User: The target is a Tle cognate immunity protein 4 C-terminal domain-containing protein from Chromobacteriaceae: MKAWLSMALLAATAPALADEALTPQALEELVQCASFERYQALQPALLDVVFDKGPDWIRKNERASTLGVYAYDLKRPIRVFGAETTRLALHKEYVSVPLPSGWTMAEAASRLRLKRAPIKAAEQHYRFVGNDGPMLSAYEMPANPLAALLGAPQGEPLRYLGCSYNGASEETFLSVAAQADEMMQKARGDMERMLRDVAKPSEDQ

The starting design is a 73-residue minibinder: ITEEQIKELNKLFNLIIKYKLKGGNPDDEDSKKILKEIKEAEKKILKYKFTKLEFFQIFFAFIKLFFYFLFFL

Here is the predicted structure of the unmutated complex.
Amino acid sequence: MKAWLSMALLAATAPALADEALTPQALEELVQCASFERYQALQPALLDVVFDKGPDWIRKNERASTLGVYAYDLKRPIRVFGAETTRLALHKEYVSVPLPSGWTMAEAASRLRLKRAPIKAAEQHYRFVGNDGPMLSAYEMPANPLAALLGAPQGEPLRYLGCSYNGASEETFLSVAAQADEMMQKARGDMERMLRDVAKPSEDQ
Amino acid sequence: ITEEQIKELNKLFNLIIKYKLKGGNPDDEDSKKILKEIKEAEKKILKYKFTKLEFFQIFFAFIKLFFYFLFFL
């Protein structure tokens, strides 16, 4: 009884606290690049979700989670970019949803006035909201990046639409993007040389 | 390397990222729980008896993925 009442009272006070912190409307605002201030206010609640301390209506989906992407099923749908979804993805400072059903990356870019990022390694479209605001983005992630690196089938890429709150300027973002391709090419080459060396056993054994 | 083995390795990678989000503080209760989950995942992965080549591939893939994760803003 006391534990049940405490859970019910925590649910009542927690819904009041959670309604202010992580409601469906709050997620809609974050996914649609509302503001840095809104993200900062909600960041503790987002971290609670990542650590399995979030509201009951946001449920972890381990099957859909990969490469530091934490995927969740929403018991209460949200509406973003004119489309309804029951899926949320969190990684780094991104708050995103899967690309709406029936959209292509080209359609997302056209509808949301996104530019193509100069990254060859992955398809990413972006737009900074105002001067140095958060970055609205439609982007691809490998469905199974570890499988790709280990020579197994990759599957179709996963596509997301959402917002990055990392605070980088567009100049910084573009500079990092240019470095990303170079560093990935170098890492791939280093990996291939290293795998060749390990696979070719030394004759002095 | 099988699809199930890759799934377990992905789980380990995500647990390591989660641990770093807490700053890697071993005295924190959330960090202790995650460390226990990491150790359990490592034990399961060790049962797969990967070759030296496979372990090296996995280790390098983790480093590359961690770098990739940091690099994409």

What is the site like?

Expert: It is largely helical, with hydrophobic target residues such as Leu149, Phe173 and Met191, plus loops carrying Leu67 and Lys92. The starting design has no reliable placement on it. Every structure and binding outcome here is computed, not measured.

User: The first step swaps binder Phe13 to Leu. Does it retain less affinity?

Expert: No, predicted affinity is about the same. The leucine, in helix 1, rests against target Leu67, but the start remains the working design.

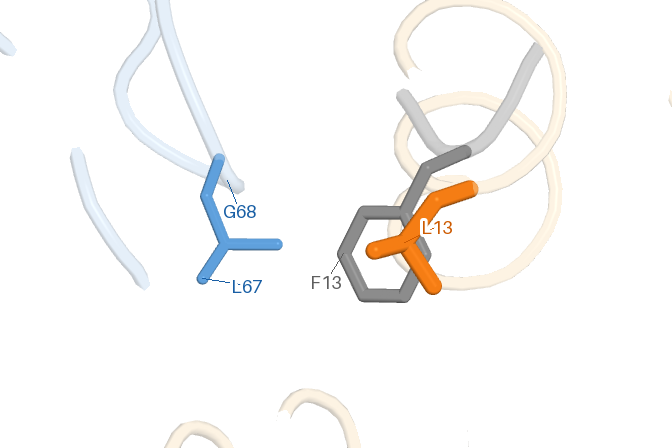
Phe13 to Leu near target Leu67 and Gly68, with the old side chain gray, the new orange and target residues blue. In every panel, a dashed line is a polar contact in that particular model; only those that persist from model to model count as bonds in the text.

User: I need to at least match the working design. Does Ile58 to Arg with Phe69 to Asp clear that bar?

Expert: No, it is predicted to fall short. Both swaps replace hydrophobic helix 3 residues with charges, but without a dependable placement, contacts cannot explain the result.

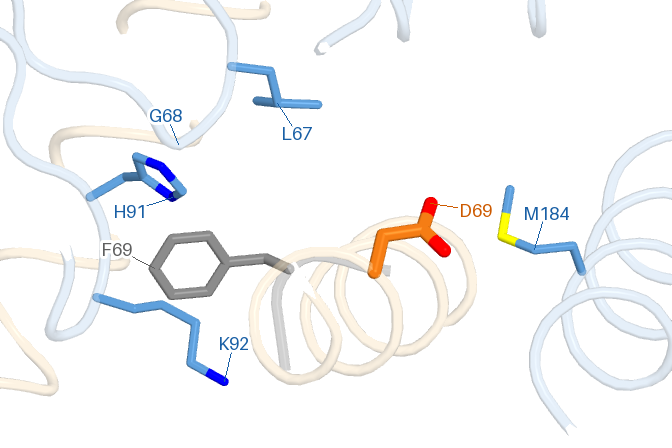
Phe69 to Asp near target Gly68 and Lys92.

User: Any binding penalty from Asn10 to Phe with Gln57 to Trp?

Expert: Yes, a predicted penalty. Aromatics replace amides in helices 1 and 3, but the placement stays uncertain, as does the cause.

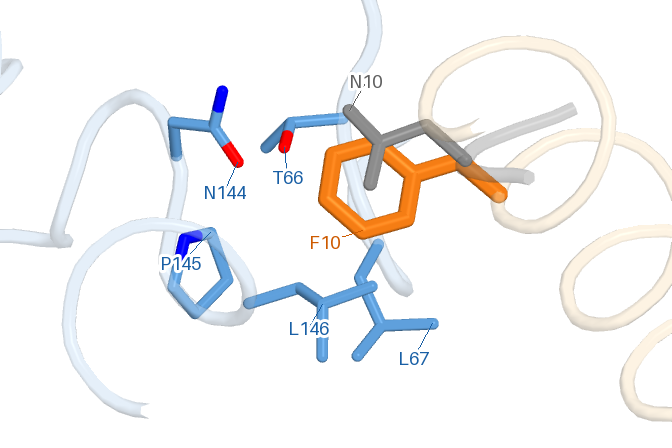
Asn10 to Phe near target Leu67 and Leu146.

User: Is Asn10 to Asp harmful or helpful to the complex?

Expert: Harmful, as modelled. It adds negative charge to helix 1, again without trustworthy contacts to interpret.

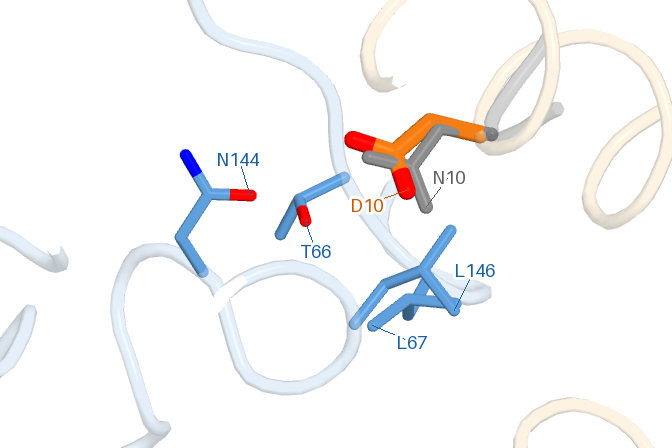
Asn10 to Asp near target Leu67 and Asn144.

User: Does Lys64 to Ile leave less affinity?

Expert: No, it is predicted to hold more, and becomes the working design. The binder now has a defined placement, with Ile64 in helix 3 against target Leu149, Ala187 and Met191. That nonpolar patch probably suits isoleucine better than a charged lysine.

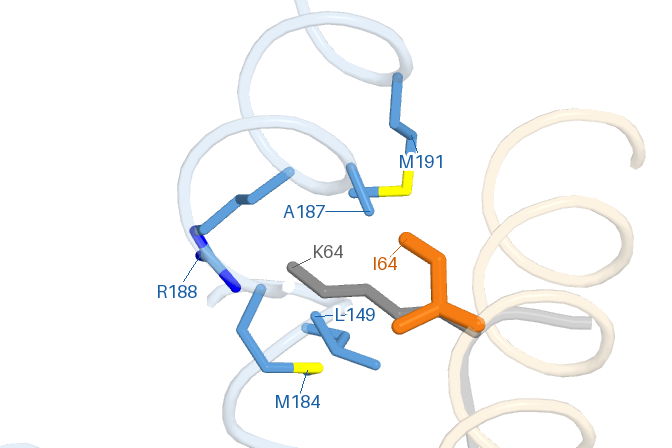
Lys64 to Ile near target Leu149, Ala187 and Met191.

User: Does Ile6 to Ala with Phe69 to Tyr meet this new bar?

Expert: Yes, it roughly matches it in prediction, but is not kept. Ala6 retains target Ala147 and adds Leu146, while Tyr69 meets target Gly68 and Lys92 as phenylalanine does. Elsewhere, contacts are both gained and lost.

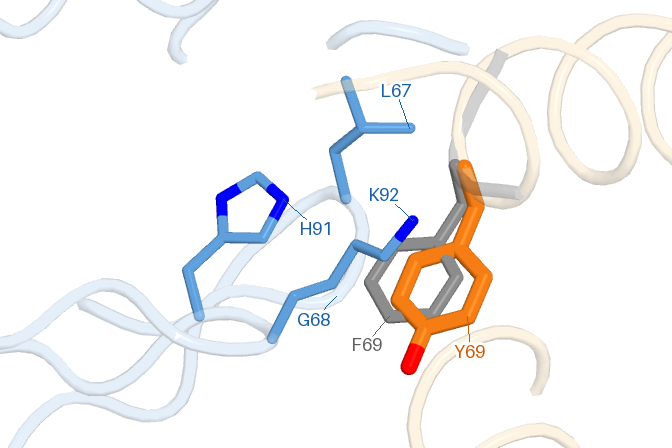
Phe69 to Tyr near target Gly68 and Lys92.

User: Any penalty from Phe60 to Tyr?

Expert: None predicted, and no bonus, so Phe60 stays. Either ring lies against target Met191 and Met194, with tyrosine trading Leu195 for Asp190.

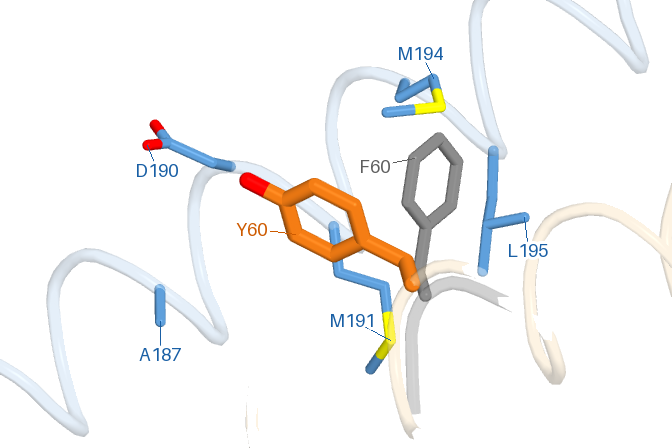
Phe60 to Tyr near target Asp190, Met191 and Met194.

User: Is Gln57 to Lys harmful or helpful?

Expert: Neither; it is modelled as roughly neutral and is set aside. Both side chains touch target Leu195, perhaps through their nonpolar stems.

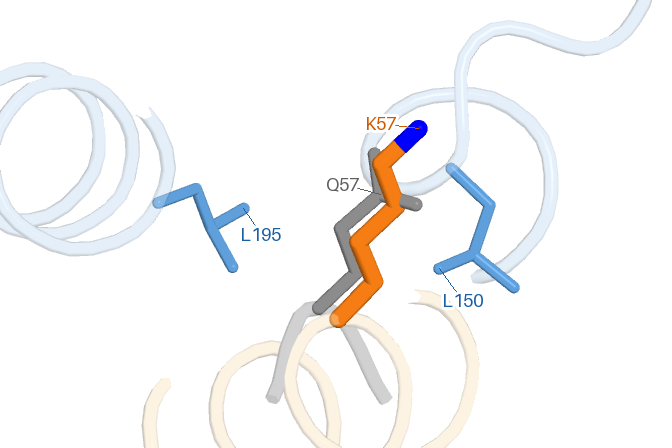
Gln57 to Lys near target Leu150 and Leu195.

User: Does Leu53 to Ala give up affinity?

Expert: No, expected affinity is similar, and Leu53 stays. Leucine packs against target Leu195, which alanine only grazes. New hydrogen bonds from binder Asn14 and Gln57 to the target backbone may compensate.

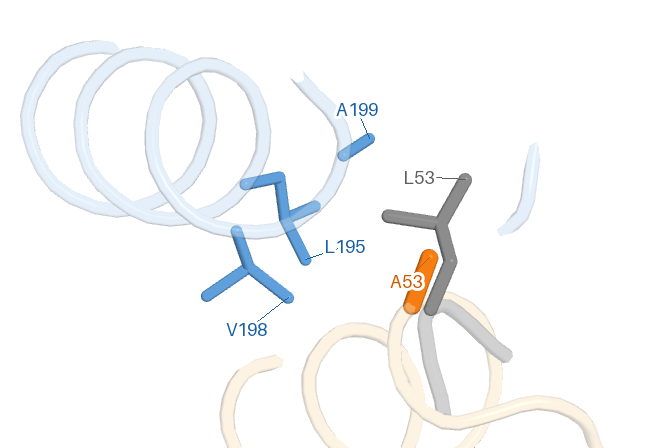
Leu53 to Ala near target Leu195 and Val198.

User: Is Asn10 to Glu at least as good as the working design?

Expert: Yes, it is predicted to match it, though it is not adopted. Asparagine hydrogen-bonds to target Asn144 and touches Leu146; glutamate leans on Leu67 instead.

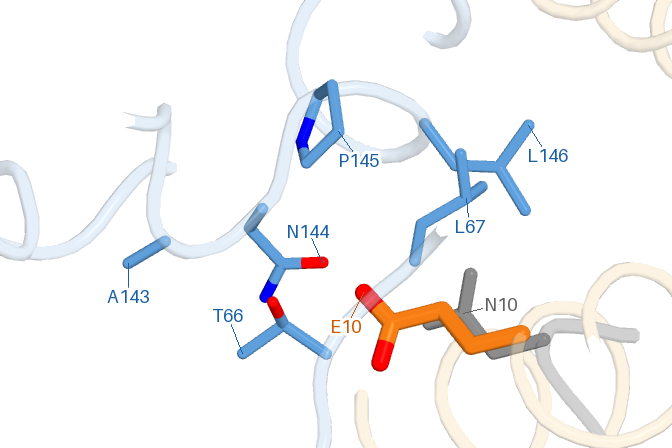
Asn10 to Glu near target Leu67, Asn144 and Leu146.

User: Any penalty from Leu73 to Asp?

Expert: Yes, a computed penalty. The binder's terminal leucine nestles against target Ala168, Thr172, Phe173 and Val176. Aspartate gains a salt bridge to target Lys92 and a hydrogen bond to Asn166, but loses that packing and approaches the like-charged Glu93. Those costs apparently outweigh the gains.

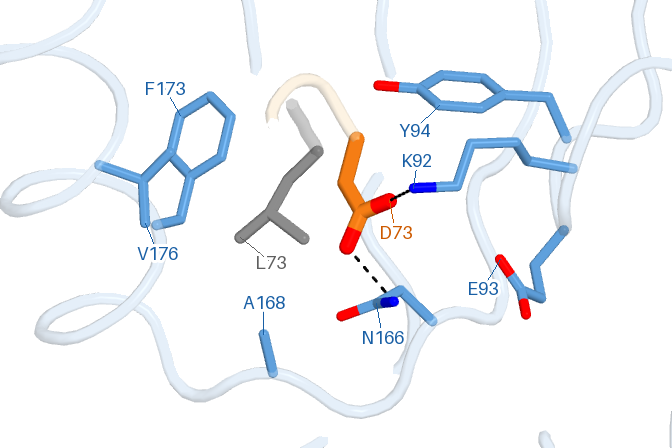
Leu73 to Asp near target Lys92, Glu93 and Phe173.

User: Is Ile64 to Leu with Leu65 to Trp harmful or helpful?

Expert: Helpful, by prediction, and both join the working design. Leu64 keeps target Ala187 and Met191 but leaves Leu149. Trp65 keeps target Leu67 and Pro145, drops Leu146 and Leu149, and adds Gly68. A broad ring may fit well over glycine's exposed backbone, but neither swap can be credited alone.

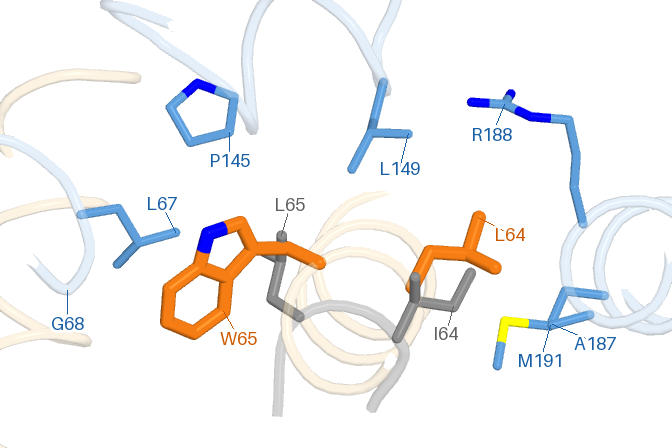
Ile64 to Leu and Leu65 to Trp near target Gly68, Pro145 and Met191.

User: Does the Phe72 to Thr variant retain less affinity?

Expert: No, it is predicted to hold far more, and becomes the working design. In the binder's terminal loop, phenylalanine touches target Tyr94, Gln124, Tyr139 and Met141. Threonine gives those up, keeps the backbone hydrogen bond to target Lys92 and adds another hydrogen bond to it. Binder Glu37 also gains a salt bridge with target Lys60. A small polar residue may let the binder seat better.

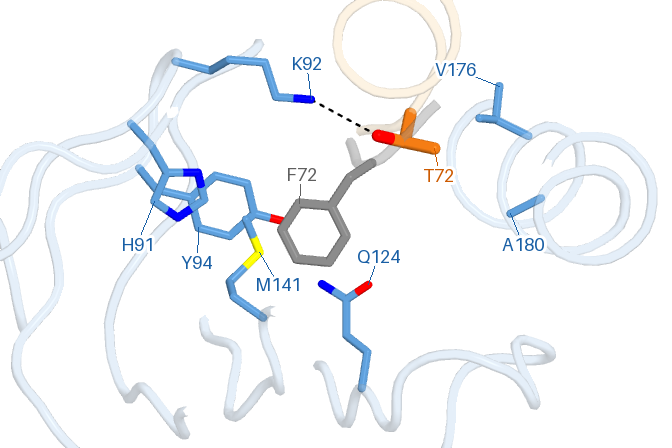
Phe72 to Thr near target Lys92, Tyr94 and Met141.

User: Does Phe60 to Tyr with Thr72 to Tyr clear that bar?

Expert: No, it is predicted to fall far short. Tyr60 retains target Met191 and Met194, while Tyr72 keeps only the backbone bond to target Lys92. The salt bridge to target Lys60 also disappears.

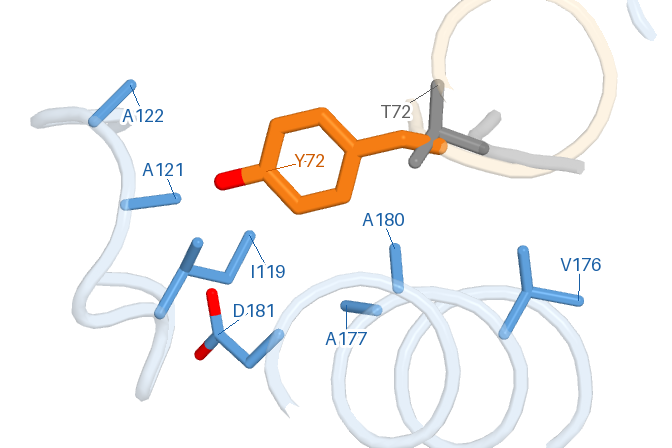
Thr72 to Tyr near target Ile119, Val176 and Ala180.

User: Any penalty from Thr72 to Tyr alone?

Expert: Yes, a large predicted one, even with Phe60 unchanged. Tyrosine reaches target Ile119, but the extra bond to Lys92 and the bridge to Lys60 are again lost. Both aromatics trail threonine, suggesting that bulk fits poorly here and a hydroxyl alone is not enough.

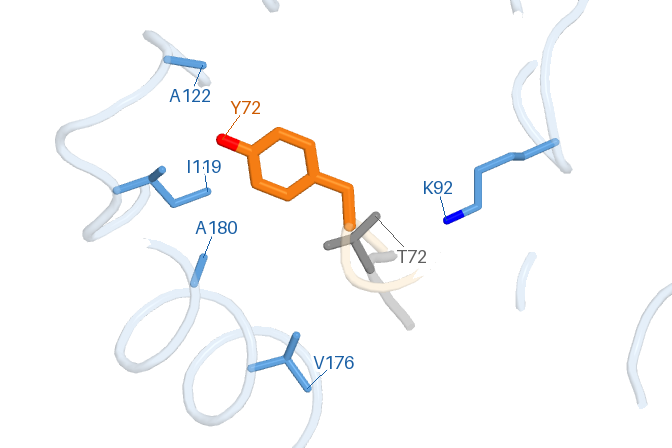
Thr72 to Tyr near target Lys92 and Ile119.

User: Which design is best overall?

Expert: The one carrying Lys64 to Leu, Leu65 to Trp and Phe72 to Thr. Its interface is confidently modelled, and its predicted binding far exceeds the start's: ITEEQIKELNKLFNLIIKYKLKGGNPDDEDSKKILKEIKEAEKKILKYKFTKLEFFQIFFAFILWFFYFLFTL

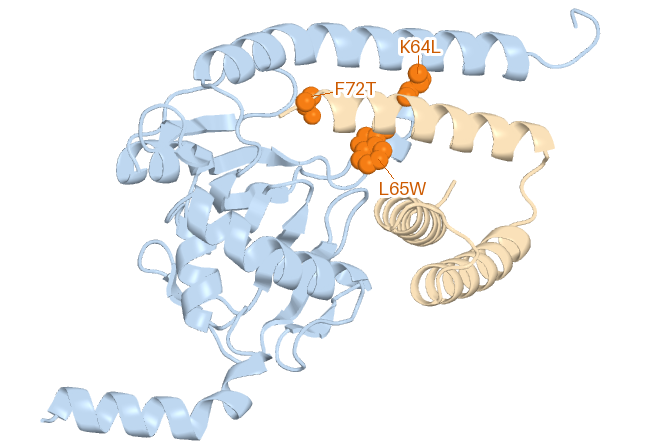
The final complex, target pale blue and binder pale orange, with the changed Leu64, Trp65 and Thr72 as orange spheres.

User: What does this target want from a binder?

Expert: The predictions favor a hydrophobic face on helix 3: an aromatic at 60 against target Met191 and Met194, an aliphatic at 64 against Ala187 and Met191, and, alongside leucine at 64, tryptophan at 65 over target Leu67 and Gly68. In the binder's tail, they favor small, polar Thr72 bonding to target Lys92, and hydrophobic Leu73 against target Phe173 and Val176.

Binder Lys11, Lys18, Asp30 and Glu37 add modelled salt bridges, though no step tests them. Positions 6, 13, 53 and 57 tolerate some change. The predictions argue against lysine at 64, aspartate at 10 or 73, and bulky aromatics at 72.